# Reading a minibinder interface on a tetratricopeptide repeat protein

The starting design is a 67-residue helical minibinder that lies against the helices of a tetratricopeptide repeat protein from Nitrososphaerota.

Target sequence: MKRELSKMLEIASKLCEDEKYTQALKYYENILRIESDNVAAIIDYGVTLQNLGLHKQALEMYDRALTIQPKNLDALINKGSVLHTLQKYSEAISCYNIVQSLDKKNTMAIAYKGLSVGEMGKIPSAIKYFKKALSIDNEYELAQISLDTAKRIMKSY

Starting binder: MEIDFSGLSEEELLLLARRVLARIMNNRYKNRSLIEIYRRIMEAGKEPRPGQSYAEVEAELEAALRR

Here is the predicted structure of the unmutated complex.
Amino acid sequence: MKRELSKMLEIASKLCEDEKYTQALKYYENILRIESDNVAAIIDYGVTLQNLGLHKQALEMYDRALTIQPKNLDALINKGSVLHTLQKYSEAISCYNIVQSLDKKNTMAIAYKGLSVGEMGKIPSAIKYFKKALSIDNEYELAQISLDTAKRIMKSY
Amino acid sequence: MEIDFSGLSEEELLLLARRVLARIMNNRYKNRSLIEIYRRIMEAGKEPRPGQSYAEVEAELEAALRR
Repeated sequence: MKRELSKMLEIASKLCEDEKYTQALKYYENILRIESDNVAAIIDYGVTLQNLGLHKQALEMYDRALTIQPKNLDALINKGSVLHTLQKYSEAISCYNIVQSLDKKNTMAIAYKGLSVGEMGKIPSAIKYFKKALSIDNEYELAQISLDTAKRIMKSY
Repeated sequence: MEIDFSGLSEEELLLLARRVLARIMNNRYKNRSLIEIYRRIMEAGKEPRPGQSYAEVEAELEAALRR
């Protein structure tokens, strides 16, 4: 059973790397039928759904993962990103705030918070968050291009 | 396969840039093509030229982003 489950997880991961998400879903569904509380598989299933554009279903999977492991940073970050896509920016920021309370130097949470704050029209605050992420990791490409975009938006006023 | 952003206004370019940023944020797998698309959007504003409409570019971009 455990060897079979591990093999199924490897196949699902490979399918995701090859962008064969629909096939990967079938493996995750079977994995979760066998081990319904496998948090890593629940999160990866959510990521696969998210790549297929099934955002509400992905959100349900991340909430399920957080019911089992309330402090799982991957689930919190991924939940925030789906909420952002659903234009629920305040809820996304709440997820990123929890990540920061658990890992104060999490550059992904800081930058993602900046993206959500920027979508709410709070551009000076977004710039502050992108600069903070870059002060921690000066090679964080998403934070740099986000900063460039936010500055350009401010100049167009 | 190169999308032509040159006909878009500054506001339209920034709308598309924010869409690409959201896709990068949601991409668990590193994707250099998304960052390159972003850079081309931002560079287009430096030398605007007549080109495709926003609707035509947006449709072409959405098709490319599904890859």

The binder's first helix runs from Glu10, paired with target Arg152, through Leu21 and Met25, which rest on target Leu115 and its neighbours, to Asn26, which hydrogen-bonds to target Gln50, Ser81 and Thr85. The following loop reaches target Asp44 through Arg28, and the second helix lies along target Glu141, Ile145, Thr149 and Arg152.

All structures and outcomes here are computed predictions, untested by experiment. Each mutant is compared with the parent sequence, meaning the best design up to that point.

## E10D/R19K/M42L

This mutant should bind less tightly than the parent sequence, going by the prediction. Binder Glu10 loses its salt bridge to target Arg152, plausibly because aspartate is one carbon shorter. Leu42 only grazes that arginine, which Met42 both packs against and hydrogen-bonds through the backbone. Binder position 19 makes no lasting contact either way. The pose shifts, and binder Leu14 leaves target Arg152 and Ile153.

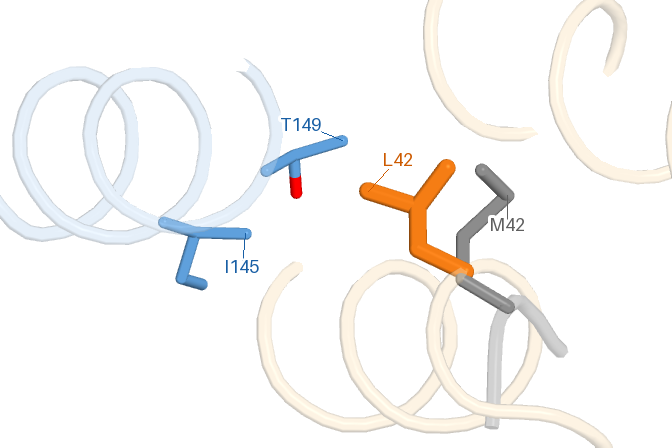
M42L near target Ile145 and Thr149, with the old binder laid onto the new pose, the old side chain gray, the new one orange and target residues blue. The close-ups each come from a single predicted structure, whose polar contacts are dashed; the description keeps to bonds found in a majority of the models.

## E10I/L14F/I35V/M42F

Binding-wise, this mutant is predicted to be severely impaired. No reliable pose emerges, so any explanation rests on the old contacts. Binder Glu10, Leu14 and Met42 all touch target Arg152, and removing the acid while adding two rigid rings may disrupt that cluster. I35V also shortens a side chain resting on target Glu141.

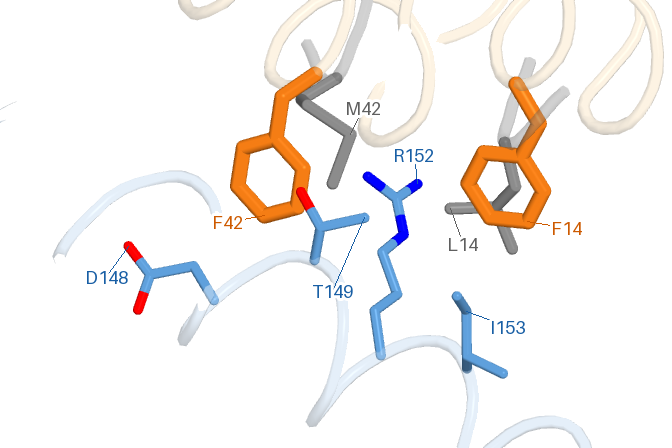
M42F and L14F with target Asp148, Thr149, Arg152 and Ile153.

## R18Q/M25D/R28E/A63E

Here the predicted affinity is neither raised nor lowered appreciably. That is surprising, since binder positions 18 and 28 lose their salt bridges to target Glu119 and Asp44, and Asp25 keeps only the backbone hydrogen bond to target Tyr112. Binder position 63 stays clear of the target. The pose shifts and binder Ile24 settles onto target Tyr112 and Leu115, perhaps making up for the methionine's lost packing.

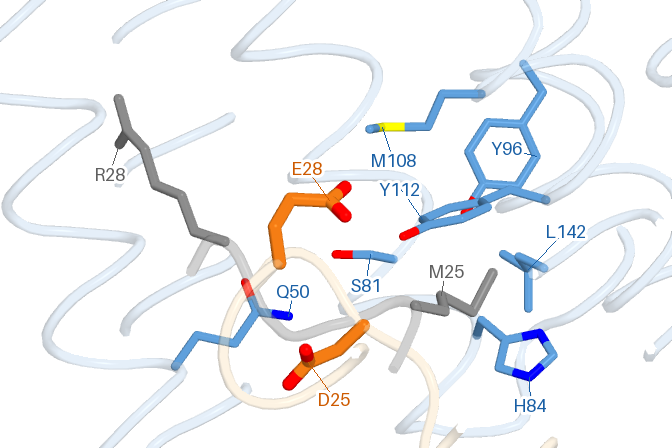
M25D and R28E with target residues including Ser81, His84 and Tyr112.

## A17M/A22T/N31R

This mutant shows improved binding in the prediction. All three positions start with little or no target contact. Binder Met17 now reaches target Arg152, Thr22 packs against and hydrogen-bonds to target His84, and Arg31 hydrogen-bonds to target Tyr112. Extra reach and a new hydroxyl seem to extend the interface at no cost to existing contacts, though their shares can't be separated. This becomes the parent sequence.

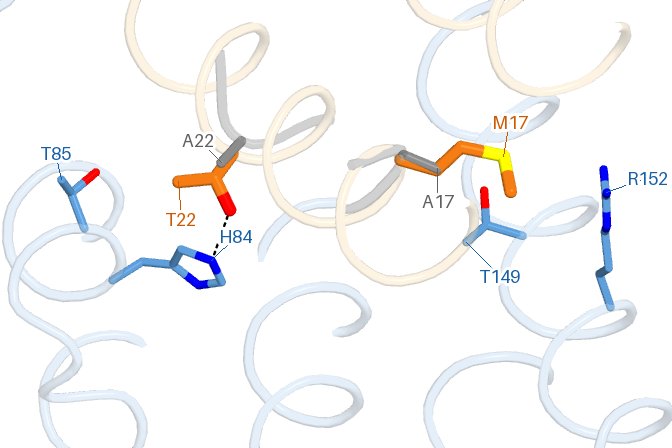
A22T and A17M with target His84, Thr85, Thr149 and Arg152.

## L21Y/N26H/G45A

The modelled mutant should bind far less tightly than the parent sequence. Binder Tyr21 gains a hydrogen bond to target Ser146 and touches Leu142, but gives up the leucine's packing on Ile145 and Thr149. His26 loses the asparagine's hydrogen bonds to target Gln50, Ser81 and Thr85, and Ala45 contributes no contact. Binder Leu14 and Met17 also leave target Arg152, suggesting that the bulkier residues unseat the first helix.

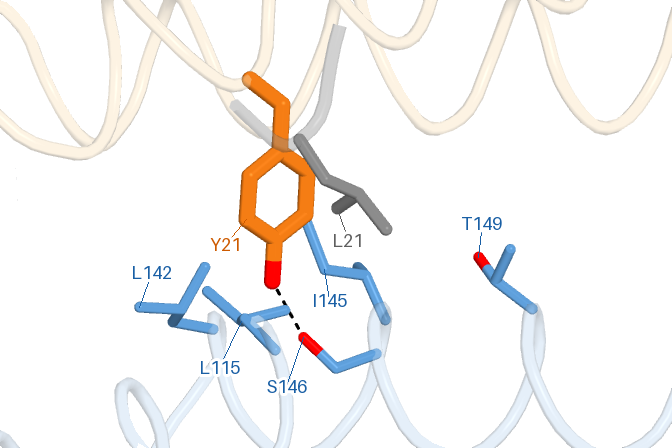
L21Y with target Leu115, Leu142, Ile145, Ser146 and Thr149.

## L13V/M17R/R39E

Predicted binding is badly impaired, and the complex has no dependable pose. Charge repulsion is a reasonable guess: M17R puts a positive charge where the binder meets target Arg152, and R39E turns the partner of target Glu141 into another acid. Binder Leu13 only brushes the target to begin with.

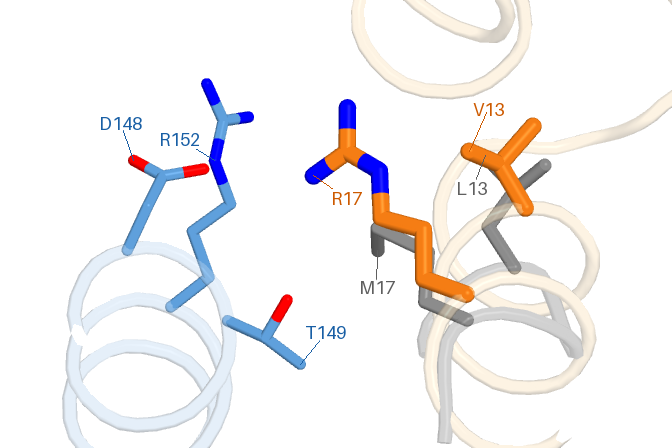
M17R and L13V with target Asp148, Thr149 and Arg152.

## R18M/M25V/R28I

Relative to the parent sequence, this mutant's computed affinity is lowered. Binder Met18 and Ile28 still pack on the target but cannot form salt bridges with its Glu119 and Asp44. The shorter Val25 keeps target Ser81 and Tyr112 while losing His84 and Leu115. The earlier mutant at these positions tolerated similar losses, perhaps because Ile24 filled in, which doesn't happen here.

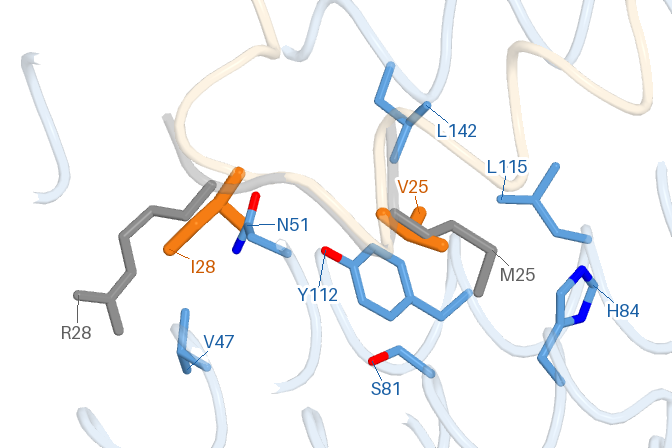
M25V and R28I with target residues including Val47, Ser81, His84, Tyr112 and Leu115.

## K30R/E36R/S53P/A64E

This mutant shows improved predicted binding. Binder Arg30 rests against target Glu19, which the lysine only skims, and a long cationic side chain suits that acidic loop residue. The other three positions make no lasting target contact. Pro53 might stiffen a binder loop, but the contacts explain little of the gain. All four mutations pass into the parent sequence.

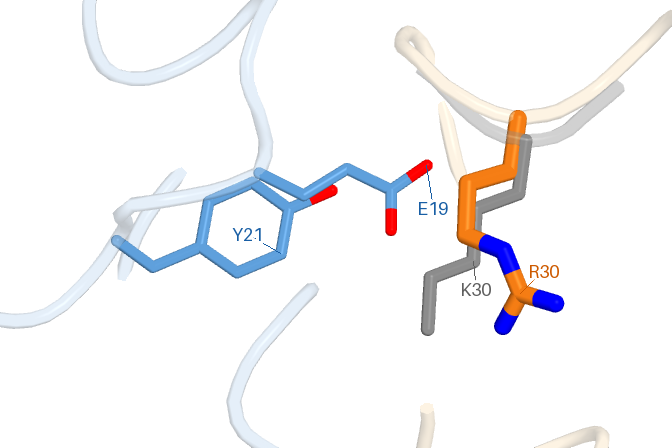
K30R with target Glu19 and Tyr21.

## E10D/R28P/M42L

This combination is expected to bind less tightly than the parent sequence. Binder Asp10 again fails to pair with target Arg152, and Leu42 packs on that arginine without the backbone hydrogen bond. Pro28 keeps target Val47 but loses Asp44. Both mutants carrying E10D and M42L fall back, which points to the Arg152 contacts without saying which mutation matters more.

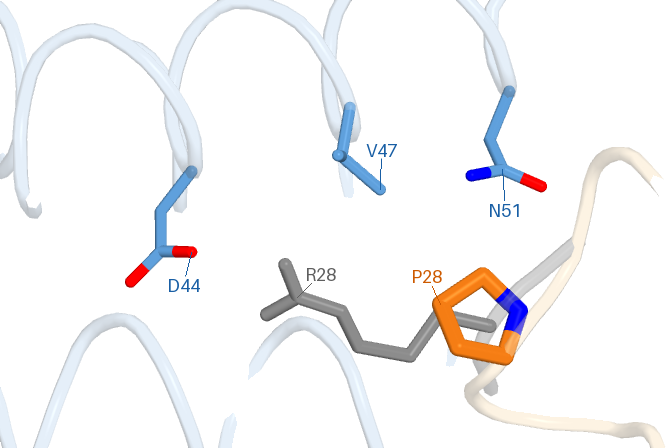
R28P with target Asp44, Val47 and Asn51.

## M25I/R28M/R67V

Binding-wise, the prediction is essentially unchanged. Binder Ile25 retains the methionine's packing on target Ser81, His84, Tyr112 and Leu115 and adds Leu142, so a branched hydrophobe can fit here. Met28 keeps target Val47 without the Asp44 salt bridge, and Val67 gives up only a glancing contact with target Glu19. The parent sequence stays.

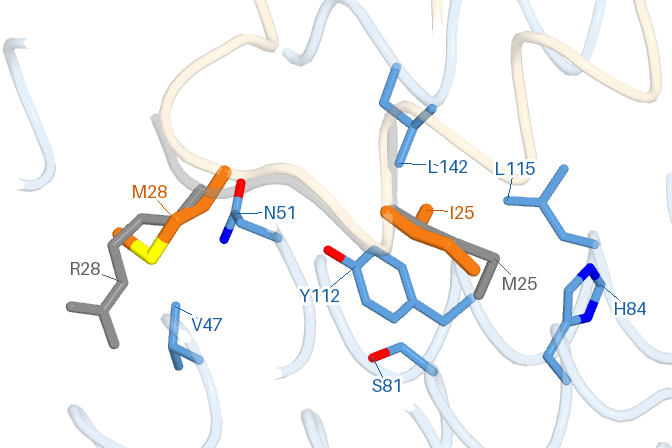
M25I and R28M with target residues including Val47, His84, Tyr112, Leu115 and Leu142.

## L14Q/L21F/Y29K/Y38H

The modelled affinity is sharply lowered, although much of the interface survives. Binder Phe21 touches the same target residues as the leucine, and His38 still hydrogen-bonds to target Thr149, though no longer to the Ile145 backbone. Gln14 trades target Arg152 for a hydrogen bond to Ser156, and Lys29 loses target Tyr21. Binder Thr22 also leaves target His84. Small losses may add up, but the contacts don't fully explain so large a drop.

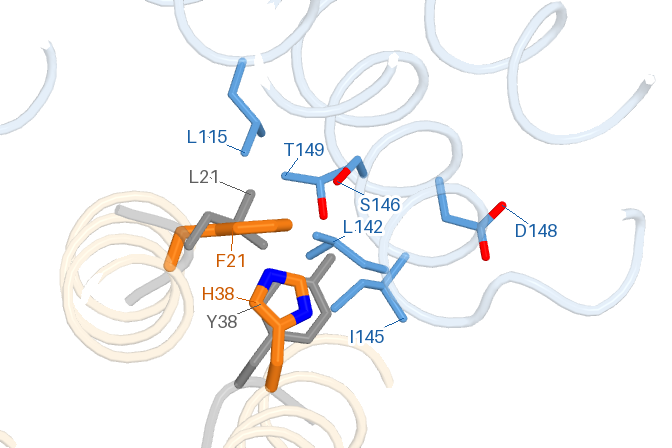
L21F and Y38H with target Leu115, Leu142, Ile145, Ser146, Asp148 and Thr149.

## I35Y/Y38L/R67N

This mutant shows reduced binding in the model. Binder Tyr35 spreads from target Glu141 onto Leu142 and Ile145, while binder Ile24 and Leu21 lose those same two residues, so the ring may simply displace existing packing. Leu38 keeps target Ile145 but has no hydroxyl for hydrogen bonding. Binder position 67 remains marginal.

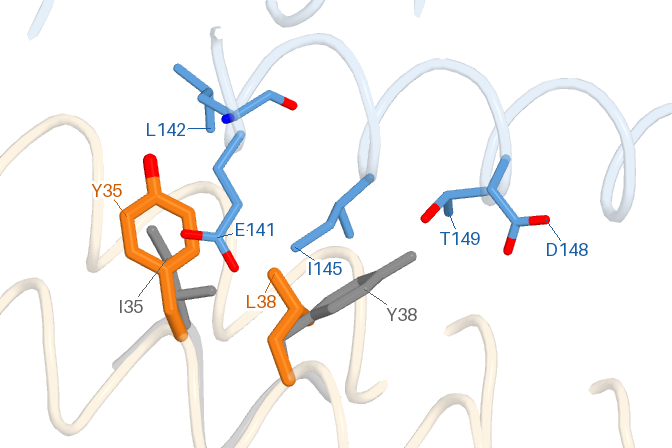
I35Y and Y38L with target Glu141, Leu142, Ile145, Asp148 and Thr149.

## M17Y/R18K/M25K/R39K

By prediction, this mutant should bind much less tightly than the parent sequence, and its placement is uncertain. M25K brings a charge to a largely nonpolar patch, though the tolerated Asp25 argues against blaming charge alone. Binder Tyr17 may crowd target Thr149 and Arg152, and lysines at 18 and 39 may pair less well than arginines with target Glu119 and Glu141.

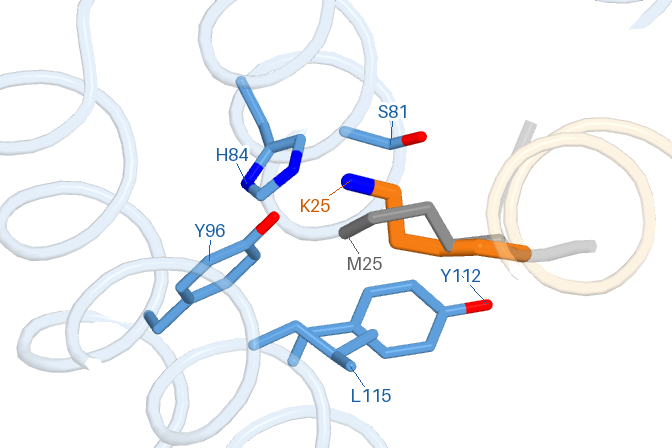
M25K with target Ser81, His84, Tyr96, Tyr112 and Leu115.

## S33A/Y38A/R40Q

Binding-wise, this mutant is predicted to be improved. Binder Ala38 still touches target Ile145 but drops the tyrosine's hydrogen bonds to its backbone and to Thr149. Meanwhile binder Met17 and Arg39 gain Ile145, and Met42 gains Thr149, although Leu21 loses Ile145. Removing the ring may let these neighbours close in, as histidine or leucine might not. Binder Ala33 and Gln40 don't engage the target, but could help the helix. This is the new parent sequence.

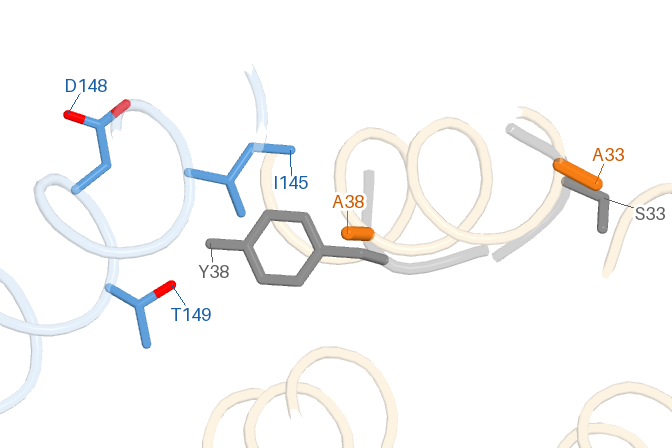
Y38A and S33A with target Ile145, Asp148 and Thr149.

## E10S/L21M/R67S

Against the parent sequence, predicted affinity falls steeply. The serines remove salt bridges at both ends of the binder, from Glu10 to target Arg152 and from Arg67 to target Glu19, a pairing present in the current parent. Binder Met21 moves from target Thr149 toward Leu142 and Ile145, and Thr22 loses its hydrogen bond to target His84, hinting that the first helix sits less well.

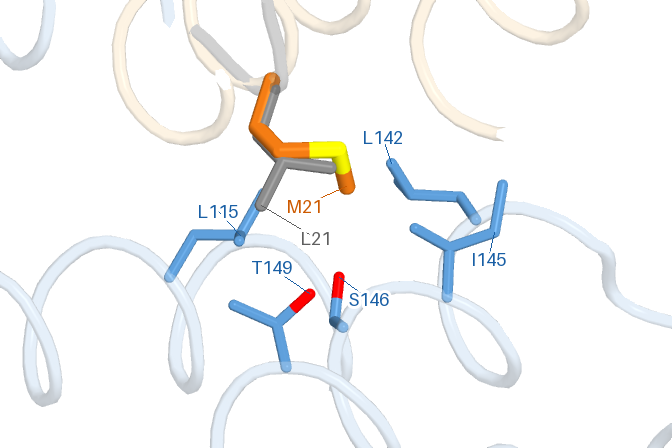
L21M with target Leu115, Leu142, Ile145, Ser146 and Thr149.

## E10R/I24L/R39Q

This mutant shows weaker computed binding. Binder Arg10 now carries the same charge as target Arg152 and no longer contacts it, while neutral Gln39 loses target Glu141 and Ile145. Leu24 still rests on target Leu142, so the broken charge pairs are the likelier cause.

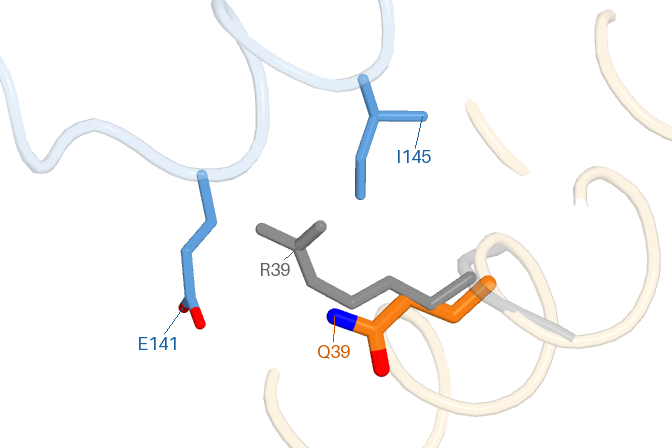
R39Q with target Glu141 and Ile145.

## E10Y/M25S/R28Y/R31N

This mutant is expected to bind far less tightly than the parent sequence, with no trustworthy pose. The mutations remove the binder's charged partners for target Arg152, Asp44 and Asp74, shrink the side chain covering target Tyr112 and Leu115, and undo Arg31, which hydrogen-bonds to Tyr112. Losing so much at once probably leaves too little to hold the binder in place.

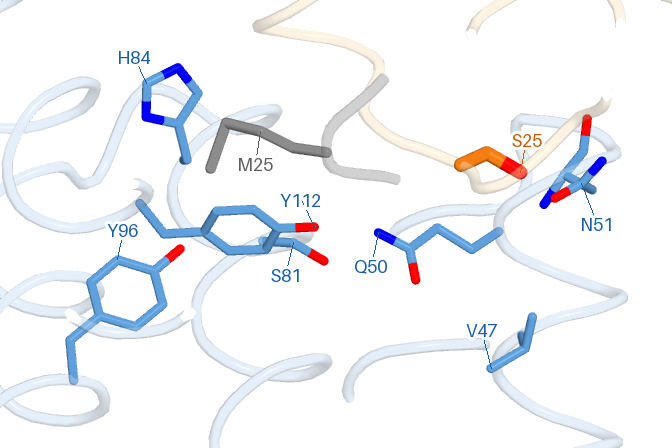
M25S, with the mutant laid onto the earlier design's pose, near target residues including Ser81, His84 and Tyr112.

## What this target wants from a binder

The best design carries A17M/A22T/K30R/N31R/S33A/E36R/Y38A/R40Q/S53P/A64E. It is predicted to bind far better than the starting design, with a confidently modelled interface.

Final binder: MEIDFSGLSEEELLLLMRRVLTRIMNNRYRRRALIRIARQIMEAGKEPRPGQPYAEVEAELEAELRR

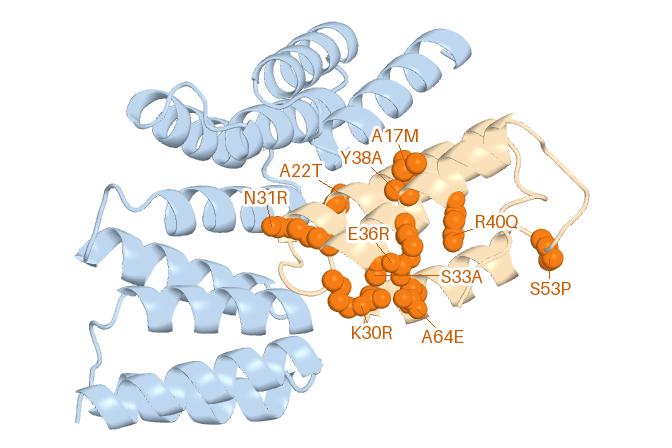
The whole final complex, with the target pale blue, the binder pale orange and side chains that differ from the start as orange spheres.

Since mutations always come in groups, single-position preferences are inferences. The predictions favor a nonpolar stripe of binder Leu14, Met17, Leu21, Ile24 and Met25 along the target from Ile153 to Tyr112, with Met42 near target Arg152. Every mutant replacing Leu21 fares much worse, whereas position 25 can take isoleucine. A small residue at 38 appears to leave useful room over target Ile145.

Around that stripe, they favor binder Glu10 opposite target Arg152 and Arg39 opposite target Glu141, as every mutant changing either falls back. Binder Thr22, Asn26 and Arg31 supply hydrogen bonds to target His84, Thr85 and Tyr112, and Arg30 pairs with target Glu19. The salt bridges from binder Arg18 and Arg28 look more negotiable.

The predictions disfavor aromatic rings at binder positions 14, 17, 21, 35 and 42, like charges facing target Arg152 or Glu141, and new contacts that come at the cost of the first helix's existing fit.